Designing a minibinder against the molecular chaperone Hsp33

The target is the molecular chaperone Hsp33 from Alphaproteobacteria.

Target sequence: MDNISLPYKIENVSAHGRVVRLGSVINEIIMRHDYPEAVSALLGEAVVLTAMLASSMKFEGRFVVQTQSTGPVSMLICDARSDGSLRGYAKLDKEAFAALGESPSQQDMLGTGHIAFTVDQGTDMENYQGIVPLEDNLLAAALAYFDGSEQVLTHLKLTAMPLFRPGGDMEWRAGGIMIQQTALQGGSDTSRTSTQDDWVRMQTLMETTGPDELLDPELSPEQLVYRLYNEDGVRVFDVKDFSFNCGCSRTRIENMLNSFPEEDILSMQEEGQVTVTCEFCNEVYQFDAQSFKEVPIN

Starting binder sequence: MRRPRIYEFENERRKRPRPAIFFGEPSEWQLRIVRRLLERFPDAQVFAESDDDEDEITIGLPSDDDDGELSYYRIRRRRR

Predicted structure:
Amino acid sequence: MDNISLPYKIENVSAHGRVVRLGSVINEIIMRHDYPEAVSALLGEAVVLTAMLASSMKFEGRFVVQTQSTGPVSMLICDARSDGSLRGYAKLDKEAFAALGESPSQQDMLGTGHIAFTVDQGTDMENYQGIVPLEDNLLAAALAYFDGSEQVLTHLKLTAMPLFRPGGDMEWRAGGIMIQQTALQGGSDTSRTSTQDDWVRMQTLMETTGPDELLDPELSPEQLVYRLYNEDGVRVFDVKDFSFNCGCSRTRIENMLNSFPEEDILSMQEEGQVTVTCEFCNEVYQFDAQSFKEVPIN
Amino acid sequence: MRRPRIYEFENERRKRPRPAIFFGEPSEWQLRIVRRLLERFPDAQVFAESDDDEDEITIGLPSDDDDGELSYYRIRRRRR
């Protein structure tokens, strides 16, 4: 089962979490672009993180994960709508990226900067935003976010990679797993000591799984969670489904272009065409520059 | 590596305008186009950058569906 978030709870300990698995959705997000493989993997992790966090909250609107940093990947922008729509893109300086050499780390690609987590619930409300520094990678930033904003123990894994099928077809897959310790109220030291031992064991069990299992199309998210935590009693809940939805519109672009004076339209053209590209889906829209004549208001 | 620069533009229709973010020294073309965009679309988010041969503007426009969703559109122009 692909393109889902599967919530789970571990009955015998105060822990819960979710598994995210993206197949066709992440493949479409990535393959509409011509990103280097390392950038595609980075974007795939960012989209998984976005889906994971968005599906763990109750809200109406959209949840945005955005980086801004000094490296060749100067921005990652991903969002998830409460209806399950996902999208994302990377802003890449290809020349600066090529200078990194082979096998760049996430830190090499992102450099120094920040990651913002935004809950956008409509035009009448100010956005809630948590911002943390990018020190090493997306995983570290996500954990710092939880430490600063939610004050819960969190462990998670993210991965994205291309999988090759017999016959040479390649498809991107991305996924992740998160576990959080449920907050406990009380002053018993004995209870806290037992909870710490359980938490260490929950983390240790999660660390036994890798990209092979996280992304395996033949290992369902339910089977994965059962494999990891069956000794502690696992319950799963209804999945949240995701779909790719870019949201771009030729009509919206045309309306935007119609707002410019003719001289500005002409300044945008090459060989008679104004070219506008959607960053999320990489769709290229071309408009005849001569079609944007100013109309007198009488 | 270029540090982002934040530019605020006057907008009579918005009490707290969104800044435009420029990567590198903005060209006169970029400043003019960005000003027009923010005057017409005060809720837009704008990024701009230049490289060796091109000026680029990315604009995040709210969708017509009115839920605060932005779609991002890239416009490029070659420098002379």

All structures and binding effects described here are computed predictions, and none has been measured.

The starting design is the first baseline. Its helix residue W29 hydrogen-bonds to target S267, I33 rests against target F260, D264 and M268, and the P62 backbone bonds to target R252. What do W29T, I33H and P62E do together?

Computed binding drops sharply. H33 keeps the same neighbours, but T29 and E62 make no steady contact, and binder D64 loses its salt bridge to target R252. Lost contacts and a more polar residue 33 may both contribute.

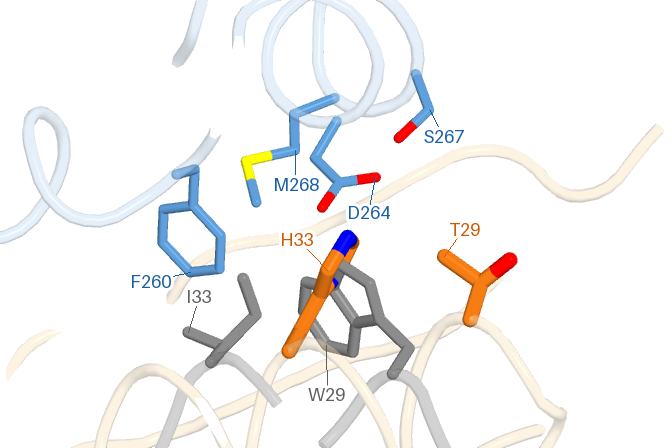
I33H and W29T beside target F260, D264, S267 and M268, with old side chains gray, new ones orange and target residues blue. Dashes in these pictures mark polar contacts in a single prediction; only those that persist from model to model count as bonds in the text.

On the binder's last strand, R74 pairs backbones with target T277 and forms a salt bridge with target E279. How does R74N fare?

It is predicted to impair binding. Asparagine keeps the pairing and hydrogen-bonds to E279, but this probably cannot replace arginine's charge and its packing against T277.

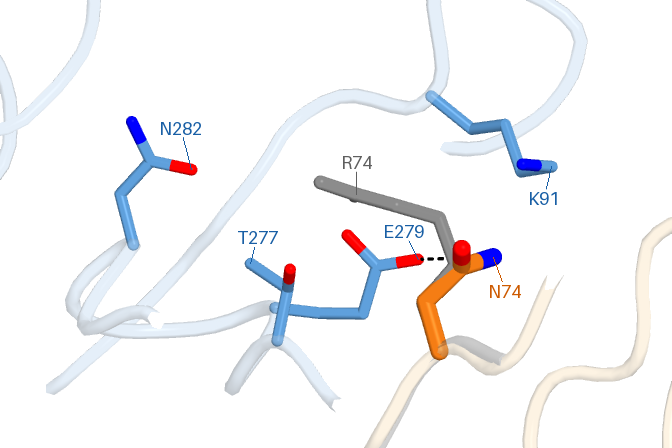
R74N near target T277 and E279.

What if the same arginine, beside target T277 and E279, is mutated to valine in R74V?

Computed binding again goes down. Backbone pairing survives, but the salt bridge goes, and binder T58 and P62 lose hydrogen bonds to target E279 and R252, respectively. Both mutants suggest that the long, positive side chain matters.

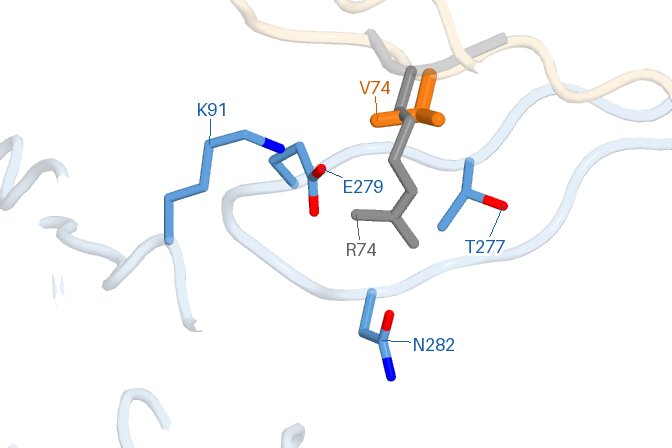
R74V near target T277 and E279.

Binder F23 grazes target Q68, W29 bonds to target S267, and I75, on the last strand, nestles among target M256, M268 and V276. What follows from F23L, W29S and I75Q?

The mutant is predicted to impair binding severely. L23 and S29 make little or no contact, while Q75 bonds to the M268 backbone but leaves M256. An amide in this hydrophobic patch is a plausible cost, though not separable from the other mutations.

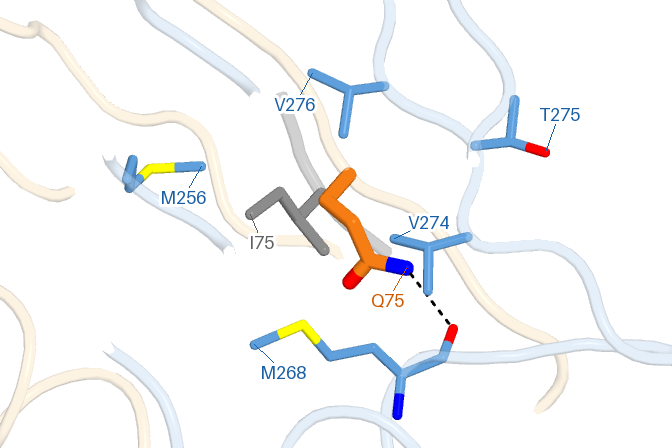
I75Q among target M256, M268 and V276.

L61, on the binder's fourth strand, leans against target M256. What is the effect of L61F?

Computed binding falls. Phenylalanine still meets M256 and also reaches target R252, so the contacts do not explain the decline. The rigid ring may fit less comfortably.

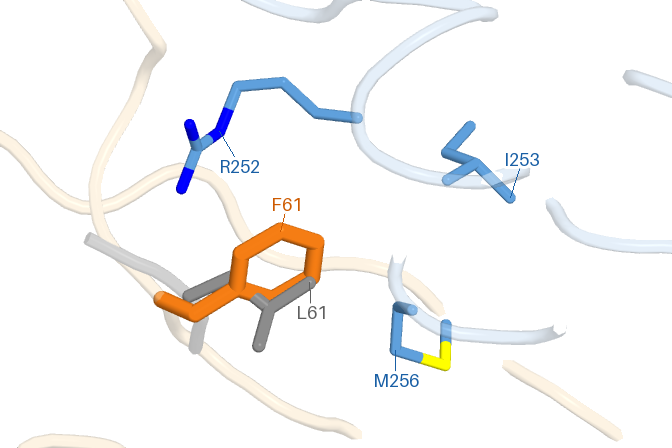
L61F beside target R252, I253 and M256.

Binder E49 brushes target K91, and loop residue G68 bonds through its backbone to target R62. Y72 lies against target I77, Y89 and F280 and pairs backbones with target E279. How do E49D, G68D and Y72R perform?

Together they are predicted to impair binding. D49 stays marginal and R72 keeps tyrosine's partners, but D68 loses the R62 bond, and binder P62, S71 and Y73 also lose hydrogen bonds. Arginine may suit this largely hydrophobic site poorly, although it is not tested alone.

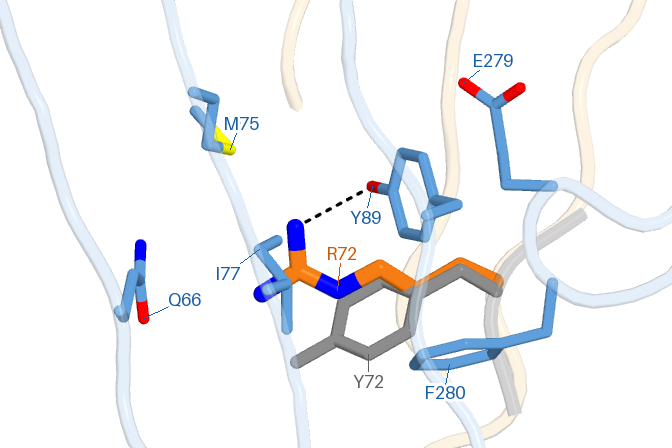
Y72R among target I77, Y89, E279 and F280.

In a binder loop, D64 forms a salt bridge with target R252. What happens with D64N?

Computed binding is essentially unchanged, and the mutation is not kept. Asparagine only skims R252, suggesting that the bridge adds little, as is common when water competes for the charges.

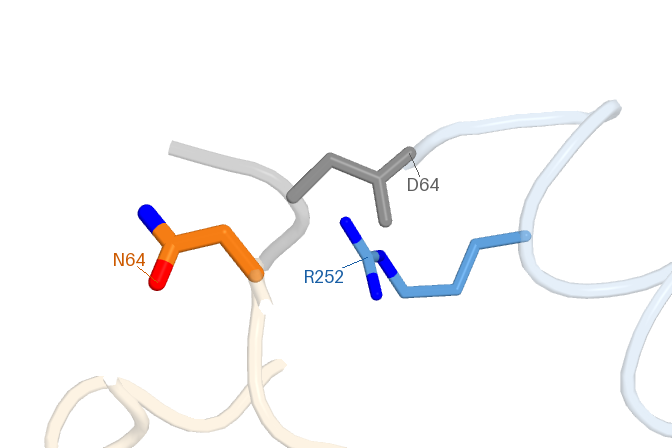
D64N beside target R252.

E49, on the binder's third strand, has only glancing contact with target K91. What does E49Q do?

Predicted binding stays about level, so the baseline stands. Glutamine lightly touches target S74 and K91, and the negative charge seems dispensable here.

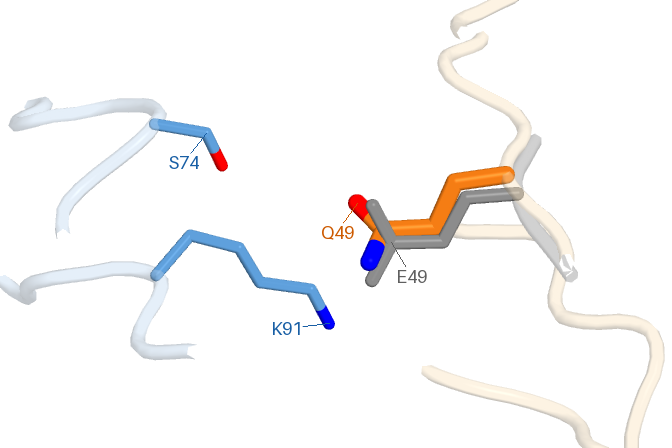
E49Q near target S74 and K91.

Binder W29, L61 and P62 contact target S267, M256 and R252, respectively. What comes of combining W29S, L61K and P62W?

Computed binding goes down steeply. S29 has no steady contact, and K61 leaves M256 to graze target D120 and N127. W62 now meets M256, but the backbone bond to R252 disappears, as does binder D64's salt bridge. Losing W29 and putting a charge at 61 are both possible causes.

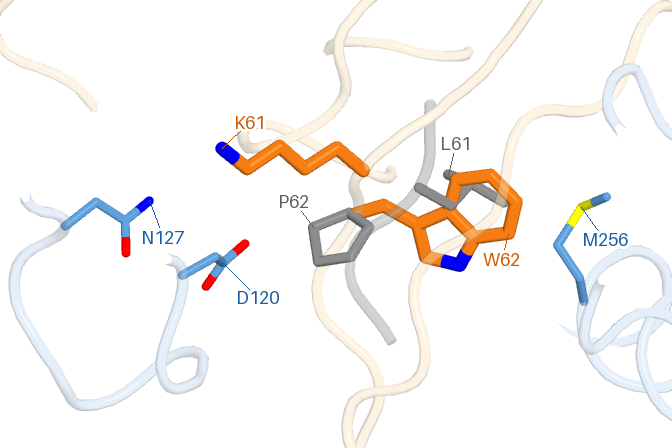
L61K and P62W with target D120, N127 and M256, the old binder laid onto the new pose.

The binder's first residue, M1, rests on target T70. How does M1N compare with the baseline?

It makes no appreciable difference to computed binding and is not adopted. Asparagine hardly reaches T70, so this terminal contact probably matters little.

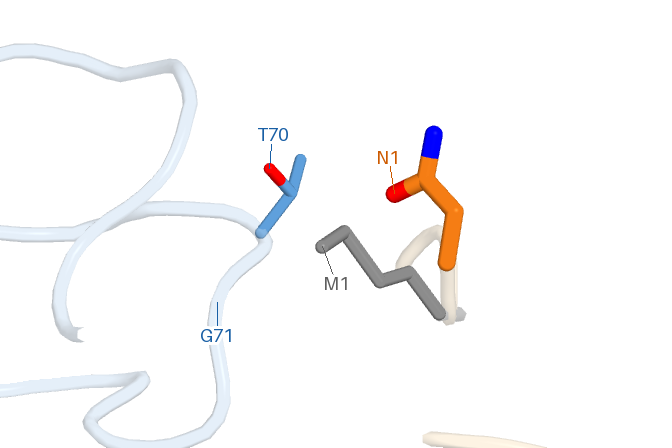
M1N beside target T70 and G71.

Binder I33 sits against target F260, D264 and M268, E49 brushes target K91, and L61 touches target M256. What results from I33R, E49Y and L61F?

This mutant is predicted to impair binding greatly. Y49 settles against K91 and F61 keeps M256. R33 gives up F260 and M268 and forms a salt bridge with D264, while binder R32 loses its own bridge there. L61F is already unfavourable alone, and lost hydrophobic contact at 33 may add to the cost.

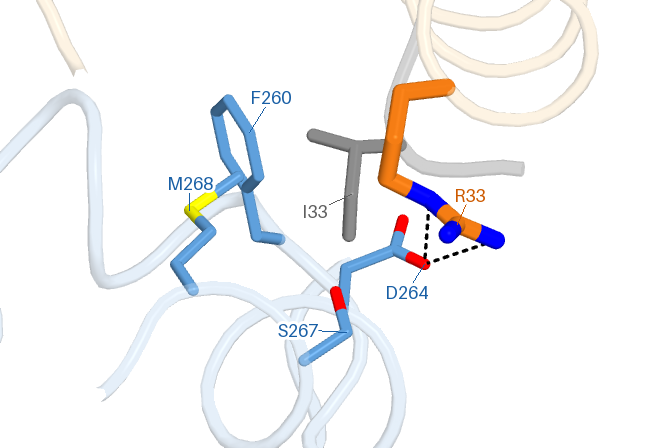
I33R near target F260, D264 and M268.

Binder helix residue L31 has no steady target contact, E49 grazes target K91, and the G68 backbone bonds to target R62. What do L31R, E49M and G68T bring?

Computed binding goes up, and this mutant becomes the baseline. R31 stays off the interface, M49 lies against K91, and T68 keeps the R62 bond while adding contact with target G61, D120 and Q121. The binder shifts, bringing its I21 and F23 against target Q68, although its E69 loses a salt bridge to target R87. The added packing probably helps, but no single mutation can be credited.

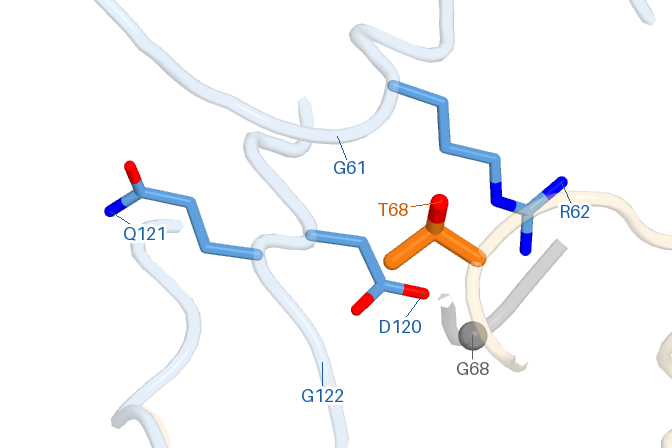
G68T among target G61, R62, D120 and Q121.

In this baseline, binder E8 makes no steady contact, T68 holds the contacts just described, and S71, on the last strand, hydrogen-bonds to the backbone of target G247 and C248. How do E8R, T68S and S71L turn out?

They are predicted to impair binding sharply and are discarded. R8 stays clear of the target, S68 retains only the R62 bond, and L71 touches target G247 and R252 without serine's hydrogen bonds. The binder shifts, and its D67 parts from target G122 and T123. Both the threonine methyl at 68 and the small hydroxyl-bearing side chain at 71 may help seat this region.

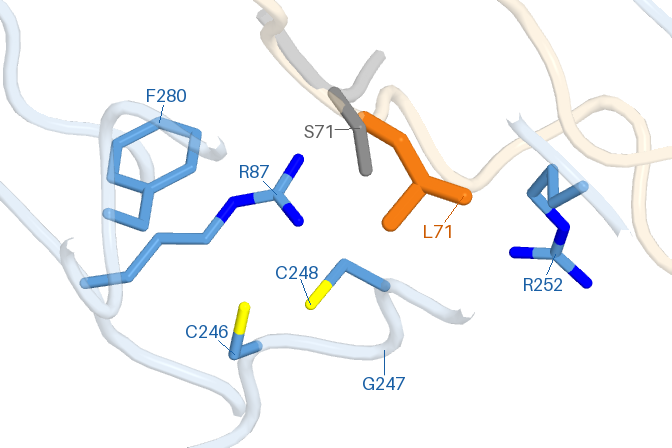
S71L beside target G247, C248 and R252.

On the binder's helix, R36 lies along target F260 and P261 and forms salt bridges with target E263 and D264. What is the result of R36A?

It is predicted to improve binding and is kept. Alanine gives up the bridges but still touches F260 and P261. The binder repositions: its I21 and F23 leave target Q68, its K15 and R16 reach target T123, and R16 forms a salt bridge with target D120. The smaller side chain may permit a better overall fit.

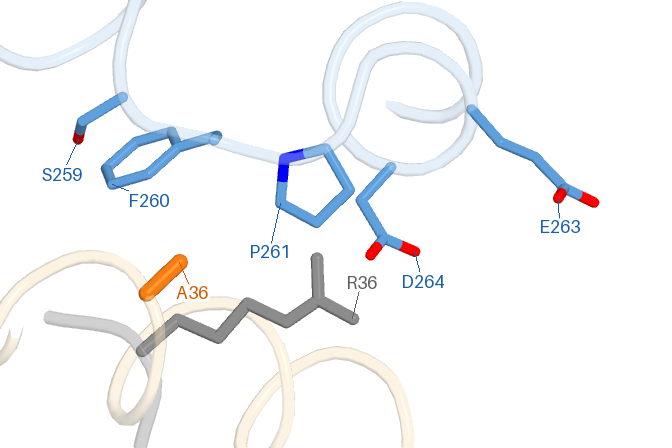
R36A near target F260, P261, E263 and D264.

The best design overall by predicted binding carries L31R, R36A, E49M and G68T: MRRPRIYEFENERRKRPRPAIFFGEPSEWQRRIVRALLERFPDAQVFAMSDDDEDEITIGLPSDDDDTELSYYRIRRRRR

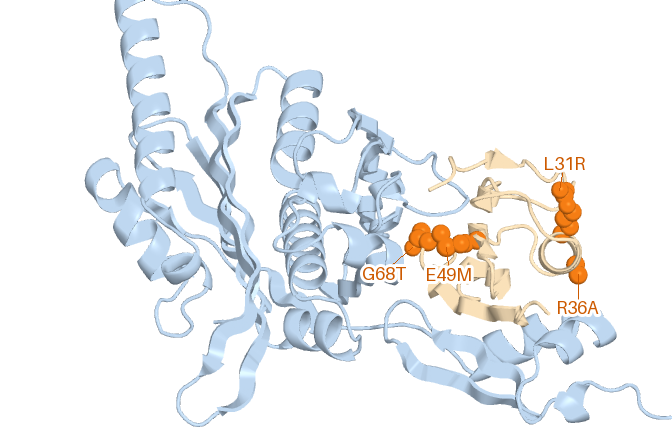
The final complex, with the target pale blue, the binder pale orange and the side chains that differ from the start as orange spheres.

Against this target, the predictions favor a binder strand that pairs with target T277 and E279. On that strand they prefer R74 to asparagine or valine. Combined mutants suggest, less directly, keeping a small hydrogen-bonding S71, an aromatic Y72 and a hydrophobic I75.

They also favor hydrophobic cover for target M256, F260 and M268, supplied by binder residues including W29, I33, L37, L61 and I75. Leucine is preferred to phenylalanine at 61, and alanine to arginine at 36. Polar or charged replacements at 29, 33, 61 and 75 appear only in combined mutants with large predicted losses and look best avoided.

Elsewhere on the binder, the predictions favor threonine at 68, beside target D120 and Q121, in combination with R31 and M49. They are largely indifferent to the M1 contact and the D64 charge, so a salt bridge is not automatically worth keeping.